Designing a minibinder against a putative Sigma-70 region 4 type 2 protein

The target was Putative Sigma-70 region 4 type 2, from Sporomusaceae.

Target sequence: MNQYCDDRQASTNEYTVEQITSIIKHYDELYSIVQVTAVNFDKIRSASAINTKEDILCTLVDVDQSIAILSPLQQKILNMLKSGHNSSEICLDLQLNTARLKYTMKRALVFITNYLNADKTAKVRNTGR

Starting binder sequence: NPLARRIYVVIQMAAREVEGLVALFRREGRDPEIKRRIADRLRKLIYVSQFLVGYLREEIRGTDDPEGNYVIRLLHQLIALQKAALDYVENN

Co-folded model of the target and the binder:
Amino acid sequence: MNQYCDDRQASTNEYTVEQITSIIKHYDELYSIVQVTAVNFDKIRSASAINTKEDILCTLVDVDQSIAILSPLQQKILNMLKSGHNSSEICLDLQLNTARLKYTMKRALVFITNYLNADKTAKVRNTGR
Amino acid sequence: NPLARRIYVVIQMAAREVEGLVALFRREGRDPEIKRRIADRLRKLIYVSQFLVGYLREEIRGTDDPEGNYVIRLLHQLIALQKAALDYVENN
């Protein structure tokens, strides 16, 4: 709930890993918002941090593209997270222990966060090195 | 190199997005808000592409990786395309 903020907060902040995790966990809900008409979208927008239908779409595209760069194991983990699975279900399905899941998933989420922040950190990271 | 191959796929997707943004600009770019949104998206894409250059360079640092180097060259070509598209949008 508190991750959905008005325009003032969204215009100045880098994404945190926690925010990215929340976006991924609610991926299907956010995707459904993209399908809502302009009138209905305005009502939903006033209750969320995402300002426009286009912003939601661009965010979901960027998430999908960043996941596509991750290792095959990381992709499986993130796709299960997108589908609403909890850590226990992911561990069972992928035959991972909790420590390995936590480490592997954290590295993936950090990469996704850096990817989505590429424009917001450009002043510090503006090199093609 | 598996990372380079995955980035290659993302390059193709990004190039298609640039084409779509230019097409949208030609249809709707007279609207100042649409023009601004297209320019902002192109700027974001440039930064992401530059991020990927750095990310892949770090992966292949200290190795002789022709496939990785080729994909880095493709990323630079993508950035040039994105910058050309942005310049076109901003000056028309």

Every structure and binding outcome here came from prediction, and nothing was measured.

1. F51→Q scored far below the starting design, which served as the reference (the best design so far, on which each variant was built). On binder helix 2, F51 had rested against target residues F111, N114, Y115 and A118. With glutamine there, the binder could not be placed reliably. A polar amide was probably a poor substitute for a ring on this largely hydrophobic patch.

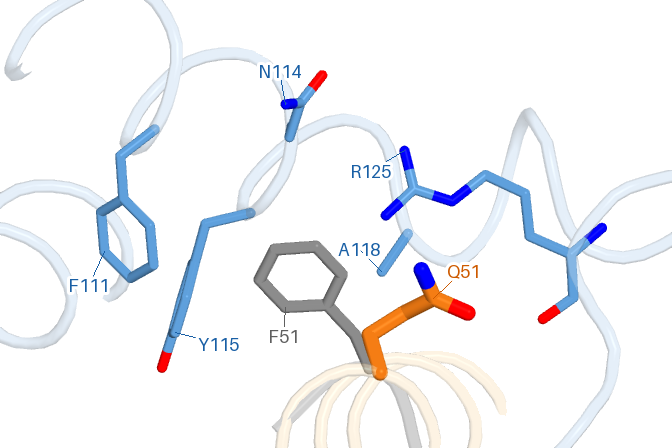
F51→Q, with the old side chain in gray, the new one in orange, and target residues F111, N114, Y115, A118 and R125 in blue. These views use one predicted model apiece and draw its polar contacts as dashes; the text follows the consensus of the predictions, so the two can differ.

2. R6→S brought a large predicted loss. From binder helix 1, R6 had lain against target I69 and L70 and hydrogen-bonded to their backbone, whereas the variant had no dependable binding mode. Arginine carries hydrogen-bond donors at the end of a long chain, and serine was probably too short to do the same work.

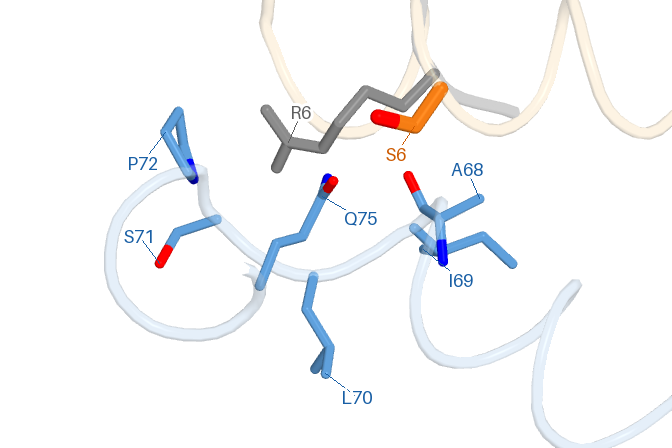
R6→S beside target residues A68, I69, L70, S71, P72 and Q75.

3. F51→M was a much poorer predicted binder than the reference. The ring's packing around target F111 and Y115 gave way to an uncertain complex. Methionine is hydrophobic but flexible, so the result suggested that the patch needed something more specific, perhaps a flat, rigid aromatic face.

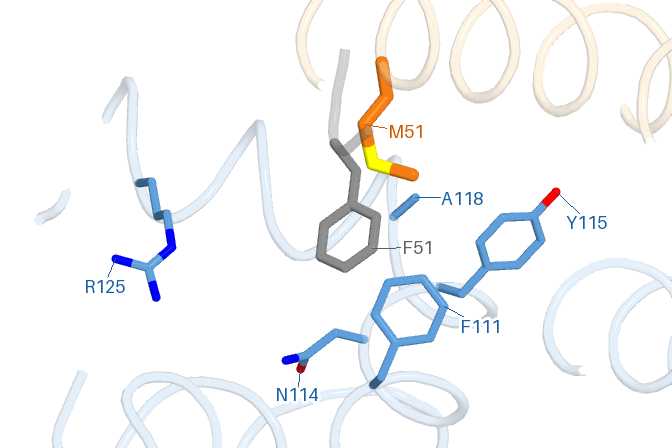
F51→M among target residues F111, N114, Y115 and A118.

4. Y47→H scored about level with the reference and was not kept. The binder shifted, but histidine on helix 2 touched target A118, D119 and A122 as tyrosine had. Exchanging one polar ring for another was tolerated, which implied that the tyrosine hydroxyl was not essential.

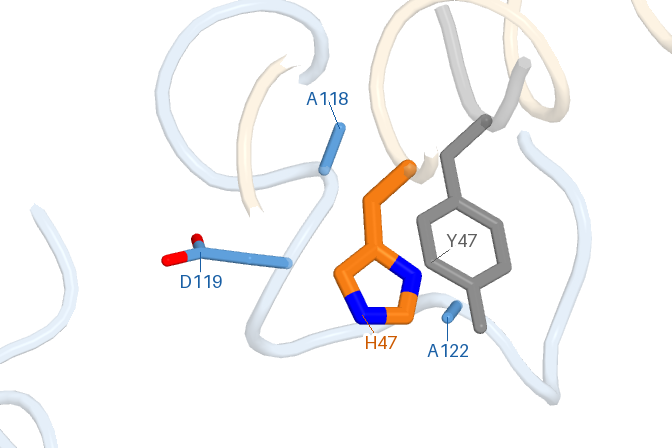
Y47→H next to target residues A118, D119 and A122.

5. L3→S + R57→N was inferior by the score. On binder helix 1, L3 had only grazed target I69, and serine made no lasting contact. Position 57, on helix 2, had no regular target partner before or after. These small differences did not clearly explain the loss, and neither mutation could be singled out.

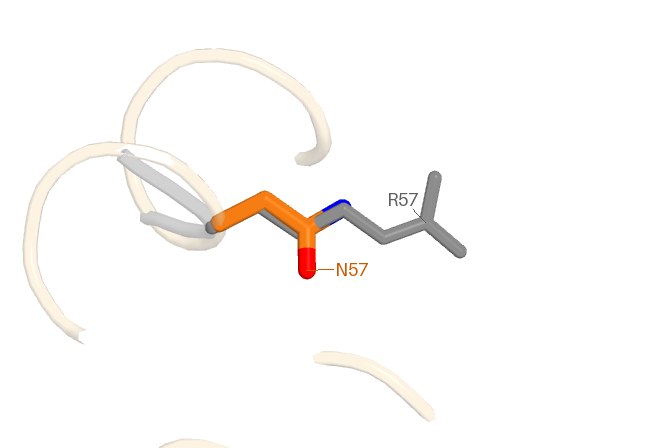
R57→N, with no target residue near enough to be drawn.

6. Q82→E was predicted to diminish binding. Neither glutamine nor glutamate at this helix 3 position engaged the target consistently, so the contacts offered no explanation. The added negative charge might have acted at a distance or within the binder itself.

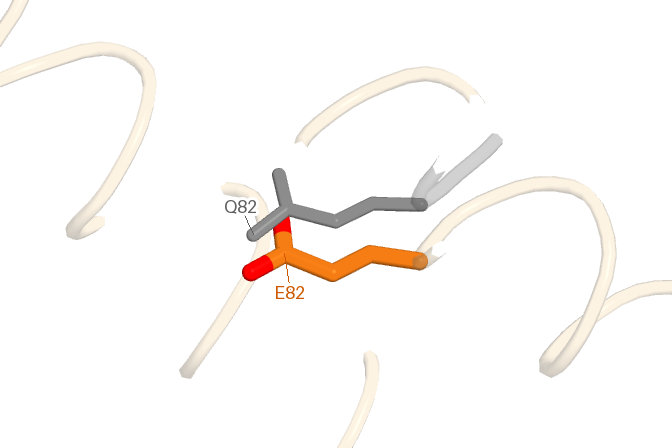
Q82→E, with no target residue within drawing range.

7. F51→D scored far below the reference. Where phenylalanine had covered target F111, N114, Y115 and A118, aspartate yielded no trustworthy arrangement. Burying a short, charged side chain against nonpolar groups is costly, which probably compounded the loss of the ring.

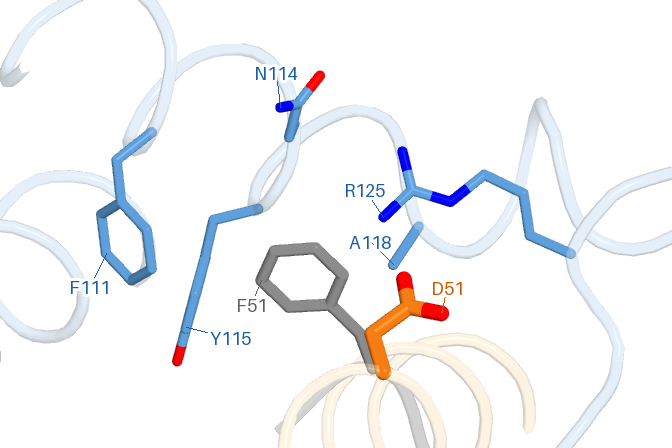
F51→D with target residues F111, N114, Y115 and A118.

8. R6→D + R41→M produced a large predicted loss, and the binder's placement became uncertain. Binder R6 had bonded to the backbone of target I69 and L70, while R41, on helix 2, had touched target C58 and formed a salt bridge with D62. Aspartate cannot supply arginine's donors, and methionine cannot form a salt bridge. Either change, or both, could have been responsible.

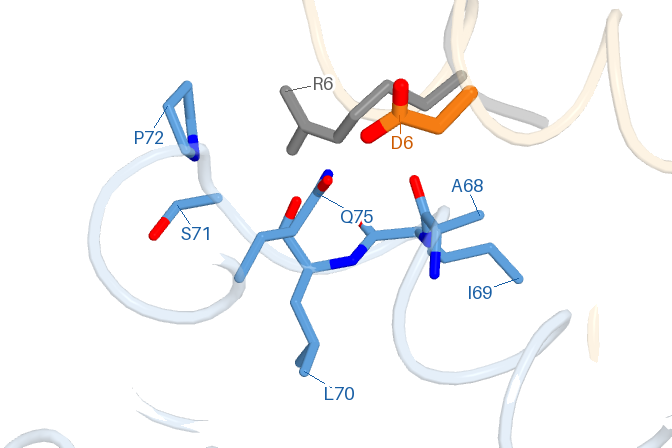
R6→D near target residues A68, I69, L70 and S71.

9. L3→F made a poorer predicted binder. Phenylalanine packed against target I69, which leucine had merely brushed, but the binder moved and its R41 lost contact with target C58. The larger side chain may have improved one local contact at the expense of the overall fit.

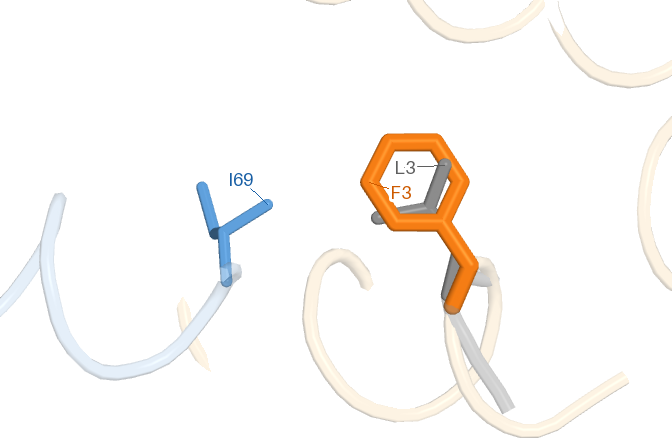
L3→F beside target residue I69.

10. K44→M + R57→H was far inferior by the score, with no convincing complex. On binder helix 2, K44 had formed salt bridges with target D62 and D119, leaned on D119 and hydrogen-bonded to the backbone of L116. Binder R57 had lacked a steady partner. Removing lysine's charge from between target acids was therefore the likelier cause, although the variant did not isolate it.

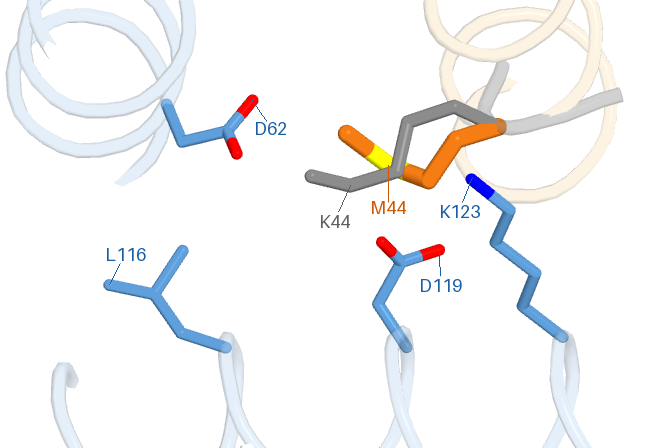
K44→M among target residues D62, L116, D119 and K123.

11. R6→W + Q50→S was predicted to diminish binding sharply. Binder Q50, on helix 2, had made no persistent target contact, whereas R6 had held the backbone of target I69 and L70. No reliable placement emerged. Tryptophan's rigid bulk probably could not reproduce arginine's hydrogen-bond geometry, though an effect of Q50→S remained possible.

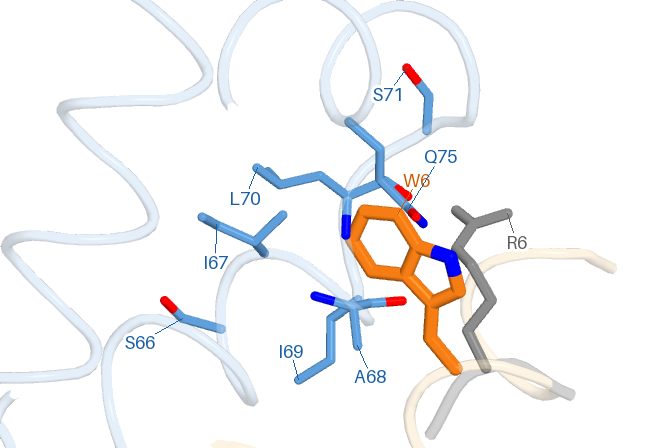
R6→W alongside target residues S66 through S71 and Q75.

12. F51→A led to a large predicted loss and left the binding mode unresolved. A methyl group could hardly span the target surface from F111 to A118 as the ring had. Since alanine added neither charge nor bulk, the missing ring itself seemed to be the problem.

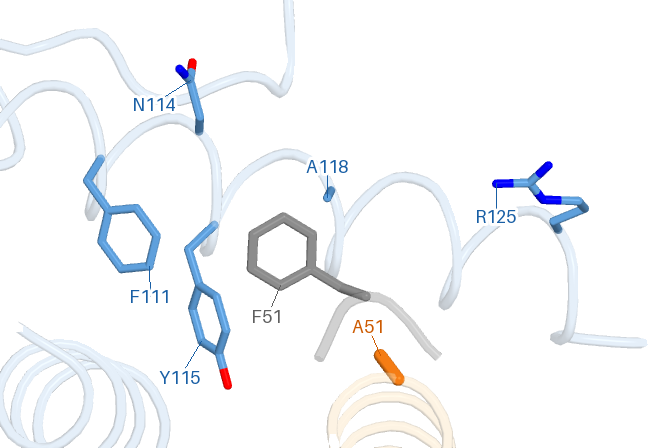
F51→A facing target residues F111, N114, Y115 and A118.

13. Y47→A was a far better predicted binder and became the reference. Alanine still packed against target A118 and D119 but no longer reached A122. The lost contact did not by itself explain the gain. Given that histidine had changed little, one reading was that either ring crowded this spot, and that a small, helix-favoring residue let binder helix 2 sit more comfortably.

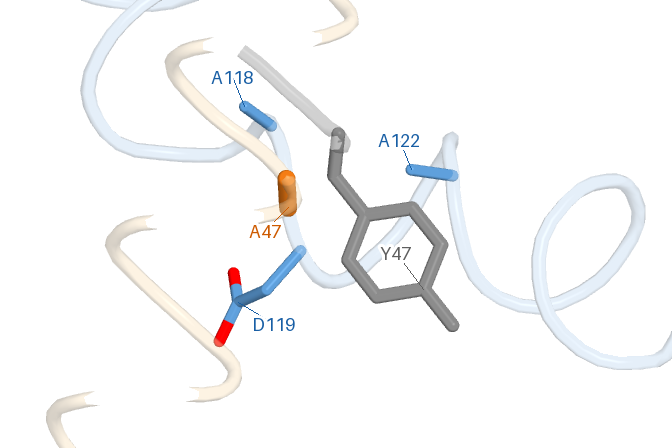
Y47→A next to target residues A118, D119 and A122.

14. R43→K + F51→L scored far below the new reference and gave no dependable complex. Binder R43, on helix 2, had no consistent target contact, and lysine preserved its charge. Suspicion therefore fell on leucine, which lacked the aromatic face that F51 had presented to target F111 and Y115. That inference agreed with the single mutations at position 51.

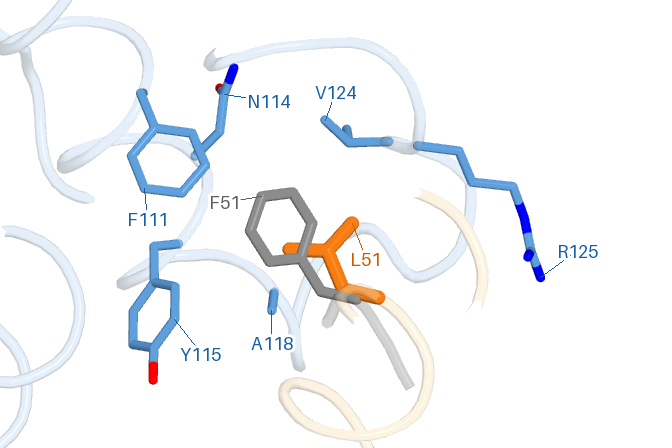
F51→L with target residues F111, N114, Y115, A118, V124 and R125.

15. V48→L + Q77→E gave a predicted gain, and both mutations joined Y47→A in the reference. On binder helix 2, leucine lay against target Y115 as valine had, while position 77 on helix 3 had no steady target contact in either form. Elsewhere, binder V10 picked up target Q65 and binder I7 let go of I69. Binder K44 lost its salt bridge to target D62 and gained one to D119, a pairing also seen in the starting design. Leucine's longer reach may have reseated the binder, but the credit belonged to the pair of mutations.

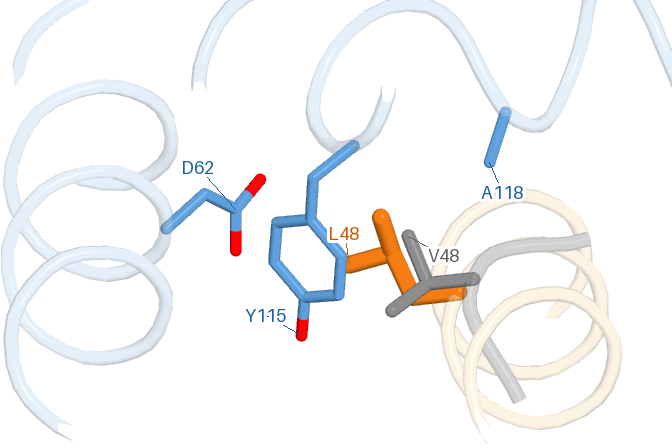
V48→L near target residues D62, Y115 and A118.

16. Y8→Q left predicted binding essentially unchanged, and the reference kept its tyrosine. Neither side chain at this helix 1 position made regular contact with the target, which probably explained why this aromatic ring was dispensable.

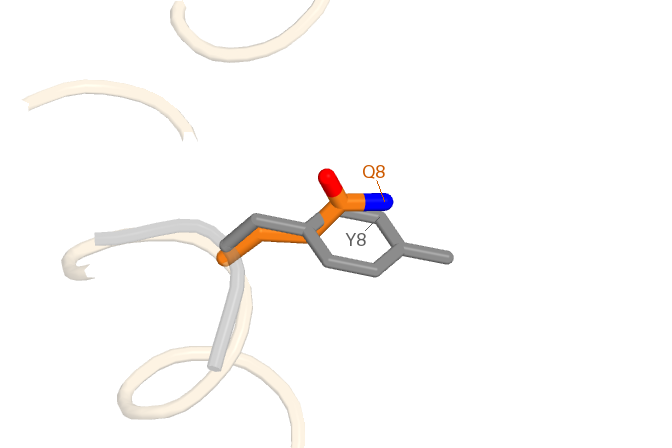
Y8→Q, with no target residue close enough to appear.

17. R41→W + A47→L was a much poorer predicted binder, and its position on the target was uncertain. Tryptophan removed the charge that binder R41 had paired with target D62, beside C58. Leucine restored bulk where binder A47 had fitted against target A118 and D119. Both were plausible liabilities, and their effects could not be separated.

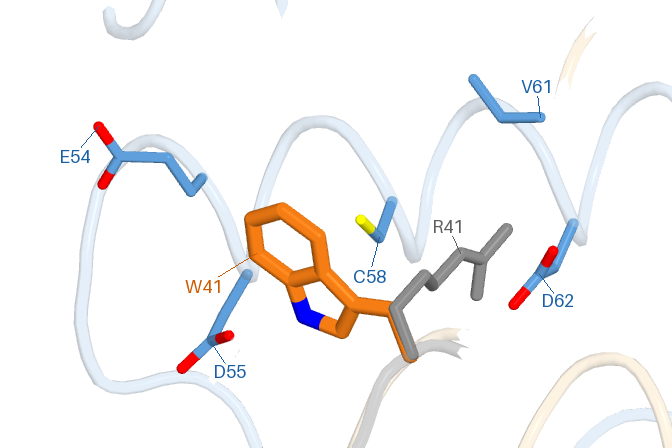
R41→W among target residues E54, D55, C58, V61 and D62.

18. R41→I scored far below the reference. Arginine's packing against target C58 and salt bridge to D62 gave way to a complex with no reliable geometry. This single mutation showed that R41 mattered in its own right, probably because a short, branched hydrocarbon offered neither its reach nor its positive charge.

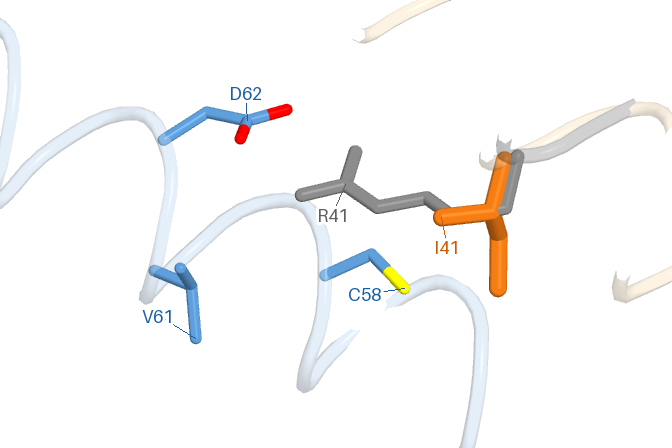
R41→I beside target residues C58, V61 and D62.

The best design overall was variant 15, which carried Y47→A + V48→L + Q77→E and scored far above the starting design.

Final binder sequence: NPLARRIYVVIQMAAREVEGLVALFRREGRDPEIKRRIADRLRKLIALSQFLVGYLREEIRGTDDPEGNYVIRLLHELIALQKAALDYVENN

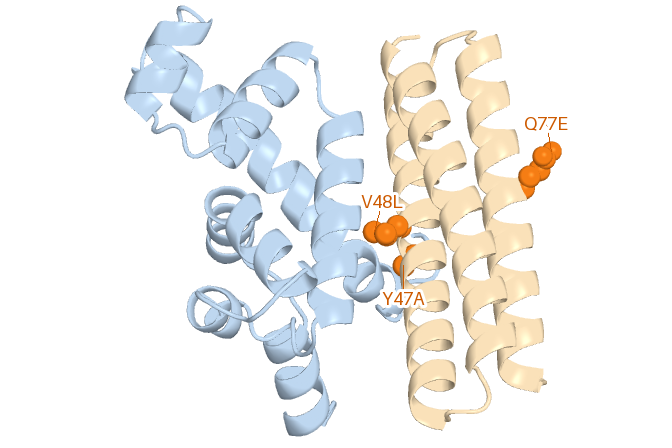
The whole final complex, with the target in pale blue, the binder in pale orange and the side chains changed by Y47→A + V48→L + Q77→E as orange spheres.

The final interface was predicted with confidence, and binder helices 1 and 2 carried it. The predictions favored a hydrophobic center, with binder F51 against target F111, N114, Y115 and A118. Every replacement of that phenylalanine, whether polar, charged, small or aliphatic, came with a large predicted loss, although no other aromatic residue was tried. Nearby, binder L48 met target Y115, and leucine was favored there in combination with Q77→E. Further packing came from binder positions that were never varied: L52 on target I69 and Y115, Y55 on F111, V10 on Q65 and I69, and M13 on Q65.

Around this center, the predictions favored long, positively charged binder side chains. R6 served the backbone of target I69 and L70, and R41 paired with target D62, with single mutations supporting both. K44 engaged target D119 and the L116 backbone, although its importance was inferred from a double mutation. Binder R37, itself untested, fitted the same pattern in the final model, with a hydrogen bond to target T52 and a salt bridge to D55.

At binder position 47, opposite target A118 and D119, the predictions strongly preferred small alanine to either ring. They weighed against giving up F51, replacing the basic interface residues, putting phenylalanine at position 3 or placing glutamate at position 82. Overall, they favored an aromatic anchor with nonpolar neighbors, a small residue one helical turn away, and basic side chains long enough to reach the target's acids and backbone.